The target is a TNT domain-containing protein from Burkholderiales.

Target sequence: MAHCRNDPYAEERKAAEAAGWKKPDGSVWWPPNRGFQGDPVATELQPGQQLDRYGSERGTFMATAGTPYTDRALAPGTDKIALLNNYEVAKAITVKAGPAIPWFGEQGLGTQFETEKSVGELVATGCLLRK

Starting minibinder sequence: GRAELTRELFELIAQIEEPMSNLYEMYQRGEISEEEFHSKGELYVDVQELAQRPNASEEEMEEMIREARELLKDLLAMQ

Here is the predicted structure of the unmutated complex.
């Protein structure tokens, strides 16, 4: 019920779910829009904000630290193959923020943040601190 | 161009899926080290994320394609 408003991908998600999250050629049916439900909004994260991510510092996506796994709607098995890394914002950074599109049978709607520079670059410049 | 590189990244992601699942099973049976398993798993996650990133440069994408091909080769050789 609550997910039907502002869900521009509901029809595609329904088709992907019916297909077991696979396209006809057998490949994974990845979510559209880089995993954002709707258009993400430019947001400034302030020093002290706690963030985490599954994956290496080459990536550009993070979540609010402790976001339940099912709210992230990540590819199946991500939490089995990648470690959960924690970070703190040390200098304000501008990111694109928005809810994760429900996908892969996961609830989604947790806030995800997309950075312009990689996590590693943000650490190197002192914008993020590894925890 | 970019569209071709993105298509190739997604094709590699699809090819790596089953070998990576097999590697996870090997890891659960204690047949490989935690370091080796997670290094390969994190690279696979990197490939998935880069394939979806609109601002990745063609150079970054070409480099990731080379790494993904090597990952696939390594995974198949271990199995």
């Amino acid at each position: 019920m609550a997910h039907c408003r502002n869900d521009p991908y509901a029809e595609e998600r329904k088709a992907a779910e019916a297909a077991g999250w696979k396209k006809p050629d057998g490949s994974v049916w990845w979510p559209p829009n880089r995993g954002f439900q709707g258009d993400p909004v430019a947001t400034e994260l302030q020093p002290g904000q706690q963030l985490d991510r599954y994956g290496s510092e080459r990536g550009t996506f993070m979540a609010t630290a402790g976001t339940p796994y099912t709210d992230r709607a990540l590819a199946p098995g991500t939490d089995k193959i990648a470690l959960l890394n924690n970070y703190e914002v040390a200098k304000a950074i501008t990111v694109k923020a928005g809810p994760a599109i429900p996908w892969f049978g996961e609830q989604g709607l947790g806030t995800q943040f997309e950075t312009e520079k990689s996590v590693g670059e943000l650490v190197a410049t002192g914008c993020l601190l590894r925890k | 161009g970019r569209a071709e590189l993105t298509r190739e990244l997604f094709e590699l992601i699809a090819q790596i899926e089953e070998p990576m699942s097999n590697l996870y099973e090997m890891y659960q049976r204690g047949e490989i080290s935690e370091e080796e398993f997670h290094s390969k798993g994190e690279l696979y996650v990197d490939v998935q994320e880069l394939a979806q990133r609109p601002n990745a440069s063609e150079e970054e994408m070409e480099e990731m394609i080379r790494e993904a091909r090597e990952l696939l080769k390594d995974l198949l050789a271990m199995q």

All structures and binding effects described here are computed predictions, and none has been measured.

## Round 1: Phe10 and Glu42

The binder gets tyrosine in place of Phe10 and phenylalanine in place of Glu42. Phe10, in the first helix, rests against the target's Trp30. Glu42, in the second, lies against the target's Gly55, Ser56 and Ala82 and hydrogen-bonds to the backbone of Leu83.

The predicted effect of the pair on binding is strongly detrimental, so the starting design remains the reference. No reliable bound arrangement emerges. A phenyl ring cannot replace glutamate's hydrogen bonding and may crowd that site, but the blame can't be divided between the edits.

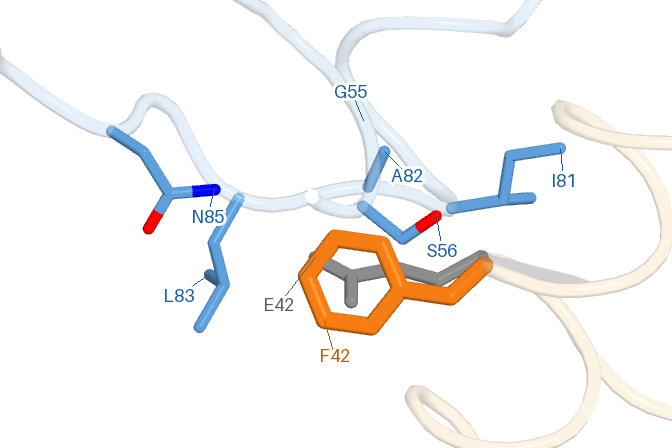
Phenylalanine in place of Glu42 near the target's Gly55, Ser56, Ala82 and Leu83, with the old side chain gray, the new one orange and target residues blue. Here and below, any dashes link polar atoms that lie close in one sampled model; the text goes by what most predictions agree on, which may be fewer bonds.

## Round 2: Gly41

The edit is histidine in place of Gly41, a second-helix residue that only grazes the target's Ile81.

Under this variant, interaction with the target is expected to be heavily disfavoured, and the edit is dropped. The binder has no convincing placement. Glycine probably leaves room for the helix to approach Ile81 closely, and a ring would fill that space.

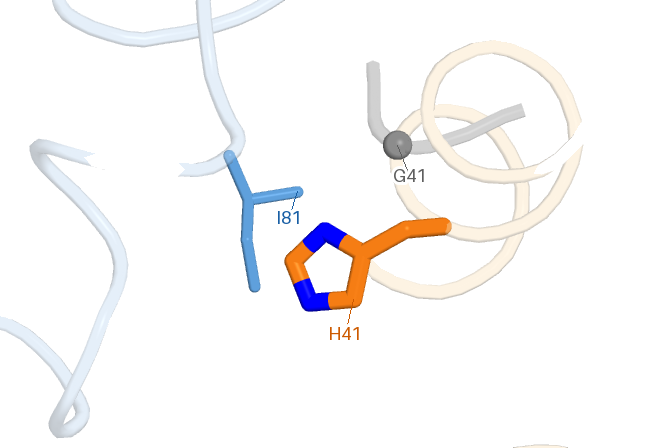
Histidine in place of Gly41, beside the target's Ile81.

## Round 3: His38

Next comes tyrosine in place of His38, which sits in the second helix and leans on the target's Leu83.

The modelled grip on the target tightens, and this variant becomes the reference. Tyr38 keeps the Leu83 contact and also reaches the target's Ile81 and Ala82. The likely reason is that its larger aromatic side chain covers more of this nonpolar stretch than histidine does.

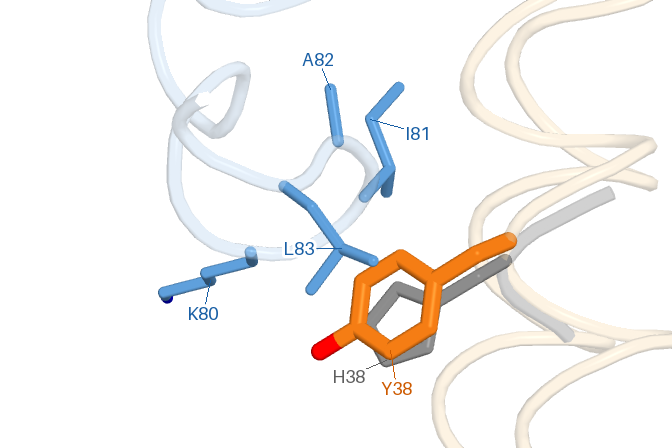
Tyrosine in place of His38, with the target's Lys80, Ile81, Ala82 and Leu83.

## Round 4: Phe10

This round puts methionine in place of Phe10, the binder ring that lies against the target's Trp30.

The computed effect on binding is detrimental, and the reference stays. Met10 still touches Trp30 and adds the target's Ser27. Elsewhere, the binder's Asp46 loses a salt bridge to the target's Arg53 and settles against Arg58. A flexible chain may be a poorer partner for tryptophan than a flat ring, though the lost salt bridge could matter too.

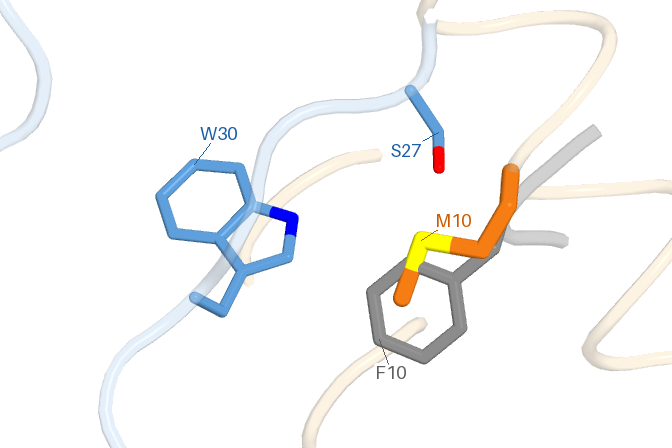
Methionine in place of Phe10, near the target's Ser27 and Trp30.

## Round 5: Gln48

Here the binder has serine in place of Gln48, which meets the target's Trp30 from the second helix.

Interaction with the target is predicted to be strongly disfavoured, so Gln48 stays. Ser48 still touches Trp30, and the contacts alone don't explain so large a drop. Possibly the short side chain covers too little of the indole ring.

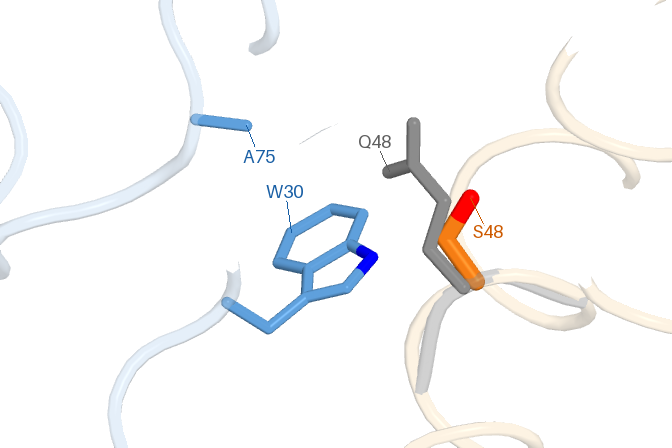
Serine in place of Gln48, with the target's Trp30 and Ala75.

## Round 6: Tyr38 and Arg53

The edits are glutamate in place of Tyr38 and glutamine in place of the binder's Arg53. Tyr38 covers the target's Ile81, Ala82 and Leu83, while the arginine, in the loop after the second helix, touches the target's Arg34 and Phe61.

The predicted grip loosens sharply, and neither edit is kept. The complex has no dependable structure. Swapping an aromatic ring for a charge on a nonpolar patch is a plausible cause, although neither edit is tested alone.

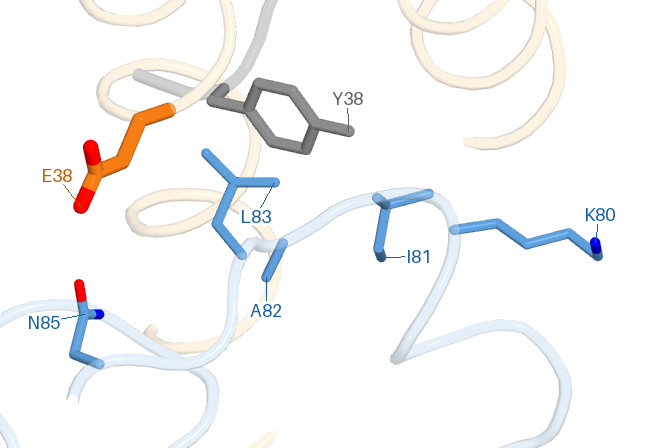
Glutamate in place of Tyr38, near the target's Ile81, Ala82 and Leu83.

## Round 7: Glu49

The edit is aspartate in place of Glu49. From the second helix, this glutamate forms a salt bridge with the target's Arg53, hydrogen-bonds to Thr60 and to the backbones of Thr60 and Phe61, and rests against Phe61.

The modelled effect on binding is unfavourable, leaving the reference as it is. Asp49 holds the salt bridge but loses the other contacts, while the binder's Ala14 picks up the target's Ser27. With the same charge and one methylene fewer, aspartate apparently can't reach the hydrogen-bond partners.

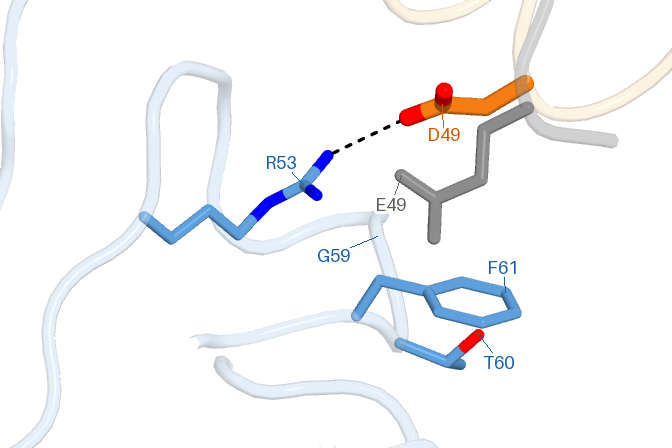
Aspartate in place of Glu49, with the target's Arg53, Gly59, Thr60 and Phe61.

## Round 8: Gln48

Now it is histidine in place of Gln48, again at the contact with the target's Trp30.

Under this variant, interaction is expected to be greatly disfavoured, and the edit is discarded. No trustworthy binding position is found. Since both a small side chain and a ring fare badly, the site may need glutamine's combination of length and flexibility.

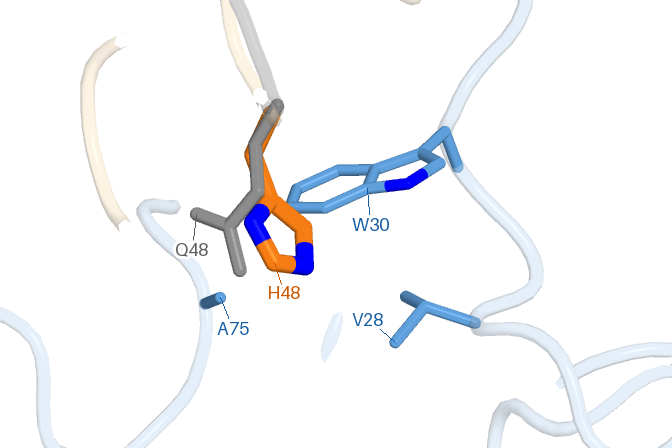
Histidine in place of Gln48, near the target's Val28, Trp30 and Ala75.

## Round 9: Glu17 and Glu63

The binder takes aspartate in place of Glu17 and arginine in place of Glu63. Glu17, in the first helix, forms a salt bridge with the target's Lys22. Glu63, in the third, just brushes the target's Arg58.

The computed grip loosens a great deal, so both glutamates stay. Asp17 has no lasting target contact, and Arg63 brings a positive charge close to Arg58. The binder's Glu42 does gain a hydrogen bond to the target's Asn85. The lost salt bridge, the repulsion or both could account for the drop.

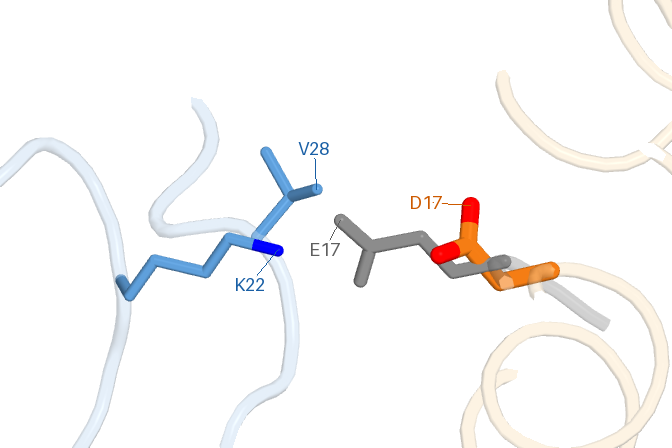
Aspartate in place of Glu17, with the target's Lys22 and Val28.

## Round 10: Phe37

This edit is asparagine in place of Phe37, a second-helix residue lying against the target's Ile81.

The predicted effect on binding is favourable, making this the new reference. Asn37 hydrogen-bonds to the backbone of the target's Lys80, and the binder's Glu42 gains a backbone-to-backbone hydrogen bond with Ile81. The binder's Asp46 trades its salt bridge with the target's Arg53 for contact with Arg58. A smaller, polar side chain may let the helix sit more snugly while satisfying an exposed backbone group.

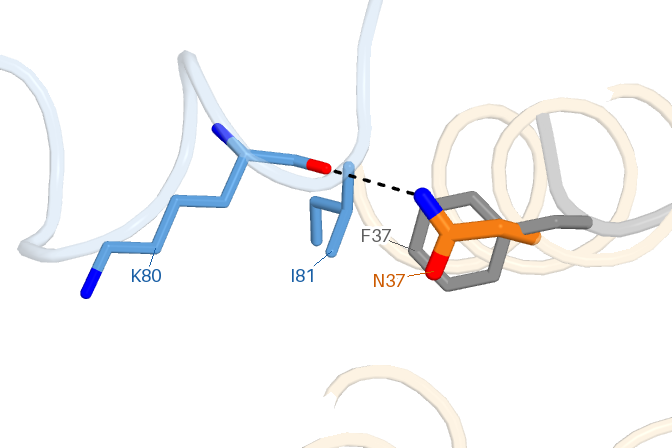
Asparagine in place of Phe37, beside the target's Lys80 and Ile81.

## Round 11: Glu49

The binder carries leucine in place of Glu49, which in the current reference pairs with the target's Arg53 and hydrogen-bonds to the Thr60 backbone.

Interaction is predicted to be severely disfavoured, and Glu49 is retained. Leu49 makes only glancing contact with that arginine, and the binder's Ile13 comes away from the target's Trp30. Leucine offers neither charge nor side-chain hydrogen bonds. Together with the aspartate result, this suggests that the site needs both an acid and enough reach.

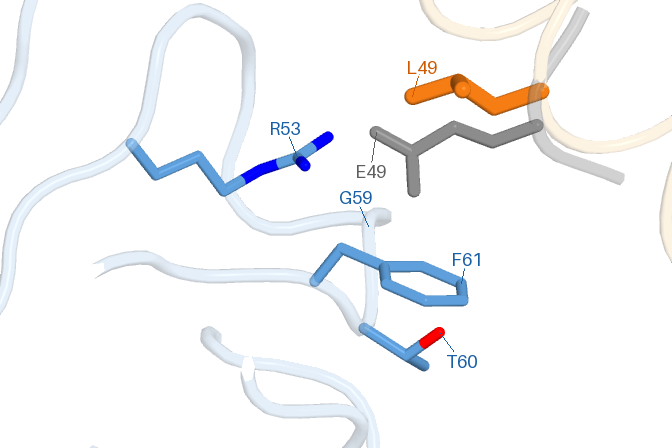
Leucine in place of Glu49, with the target's Arg53, Gly59, Thr60 and Phe61.

## Round 12: Arg53 and Met78

The edits are asparagine in place of the binder's Arg53 and alanine in place of its Met78. The loop arginine now only skims the target's Arg58 and Thr60. Met78, at the end of the third helix, has no regular contact with the target.

The modelled grip tightens, and both edits enter the reference. Neither new residue touches the target consistently, so contacts don't explain the gain. Removing a positive charge near the target's Arg58 might help, but neither edit can be credited separately.

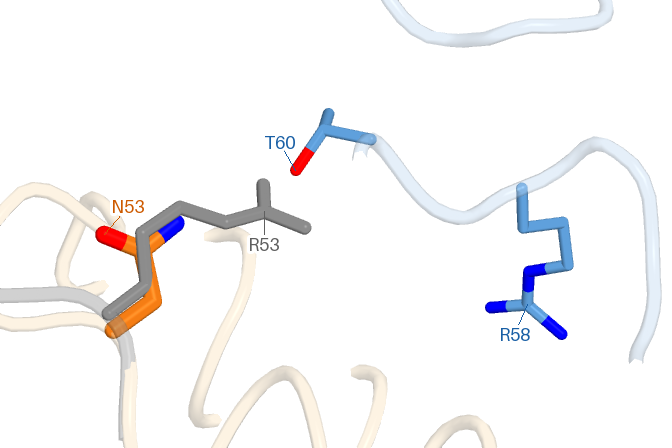
Asparagine in place of the binder's Arg53, near the target's Arg58 and Thr60.

## Round 13: Tyr38

This round has proline in place of Tyr38, the binder residue spanning the target's Ile81, Ala82 and Leu83.

The computed effect on binding is highly detrimental, and tyrosine stays. The variant yields no credible complex. Proline removes the aromatic surface and lacks the backbone NH that helices use for hydrogen bonding, so it probably harms both the contact and the helix.

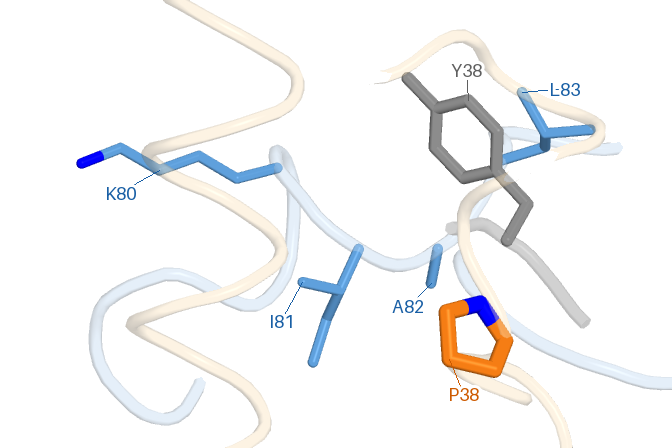
Proline in place of Tyr38, overlaid on the reference's pose, with the target's Lys80, Ile81, Ala82 and Leu83.

## Round 14: Leu43 and Glu67

The binder gets histidine in place of Leu43 and threonine in place of Glu67. Leu43, in the second helix, grazes the target's Arg58, and Glu67, in the third, forms a salt bridge with it.

Interaction is expected to be strongly disfavoured, so the pair is set aside. Both new residues merely brush Arg58, and the binder's Glu42 loses its hydrogen bond to the target's Leu83 backbone. The binder's Ala14, Glu42 and Tyr44 gain contacts with the target's Ser27, Ser56 and Ile81, respectively. The missing salt bridge is a natural suspect, but histidine may contribute.

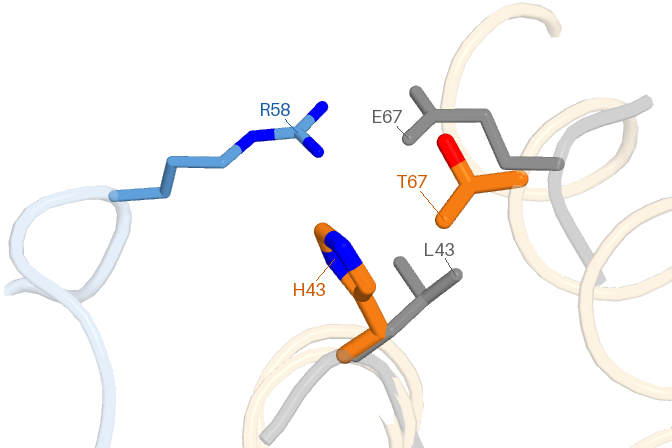
Threonine in place of Glu67 and histidine in place of Leu43, around the target's Arg58.

## Round 15: Glu42

The edit is tryptophan in place of Glu42, which touches the target's Gly55 and Ala82 and hydrogen-bonds to the backbones of Ile81 and Leu83.

The predicted grip loosens drastically, and the reference is unchanged. No well-defined binding mode remains. The indole is probably too bulky here and cannot accept hydrogen bonds as a carboxylate does, which also fits the phenylalanine variant in round 1.

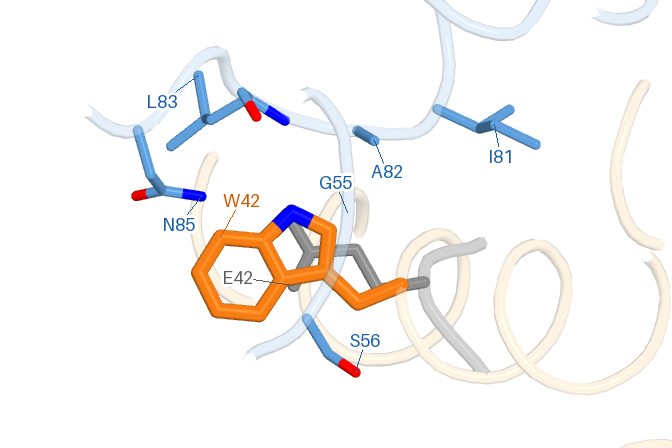
Tryptophan in place of Glu42, near the target's Gly55, Ser56, Ile81, Ala82 and Leu83.

## Round 16: Leu43

Here the edit is alanine in place of Leu43, the binder residue in light contact with the target's Arg58.

The modelled effect on binding is about neutral, and the reference keeps leucine. Ala43 has no persistent target contact, while the binder's Asp46 gains a salt bridge with Arg58. Leucine seems to contribute little, which points suspicion in round 14 toward the loss of Glu67 without clearing histidine.

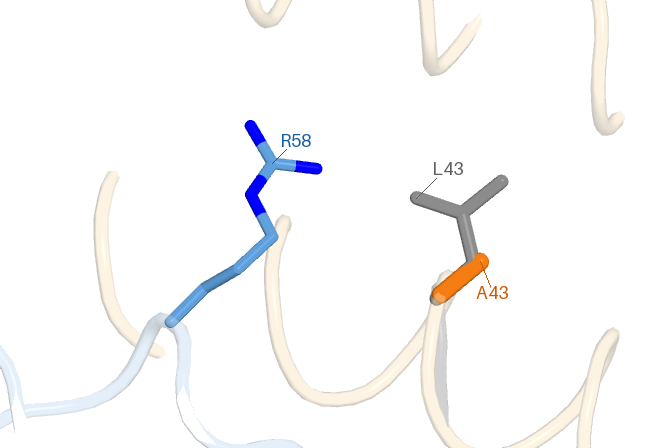
Alanine in place of Leu43, beside the target's Arg58.

## What the target wants

The best design overall is the reference from round 12, with asparagine in place of Phe37, tyrosine in place of His38, asparagine in place of Arg53 and alanine in place of Met78. It is predicted to bind far better than the starting design, with a confidently modelled interface.

Final sequence: GRAELTRELFELIAQIEEPMSNLYEMYQRGEISEEENYSKGELYVDVQELAQNPNASEEEMEEMIREARELLKDLLAAQ

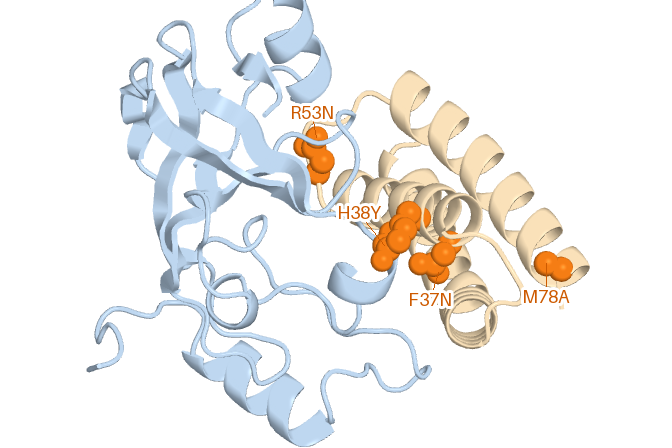
The final complex, with the target pale blue, the binder pale orange and the side chains that differ from the start shown as orange spheres.

Along the target's Lys80 to Leu83 stretch, the predictions favour tyrosine at binder position 38 for nonpolar coverage, with asparagine at 37 and glutamate at 42 for hydrogen bonds to the backbone. Position 41 does better as glycine than as histidine. The binder's Met20, Tyr24 and Val45 also touch this stretch but are untested.

Around the target's Trp30, they favour phenylalanine at binder position 10 and glutamine at 48, alongside the untested Ile13 and Gln52.

The target's basic residues appear to want acids with enough reach. The clearest case is the binder's Glu49, which engages the target's Arg53 and the Thr60 backbone. The binder's Glu17 and Glu67 pair with the target's Lys22 and Arg58, though their support comes only from double edits.

The predictions argue against rings at binder positions 41, 42 and 48, proline at 38, and a shorter or nonpolar side chain at 49. More tentatively, they discourage an acid at 38 and added positive charge near the target's Arg58.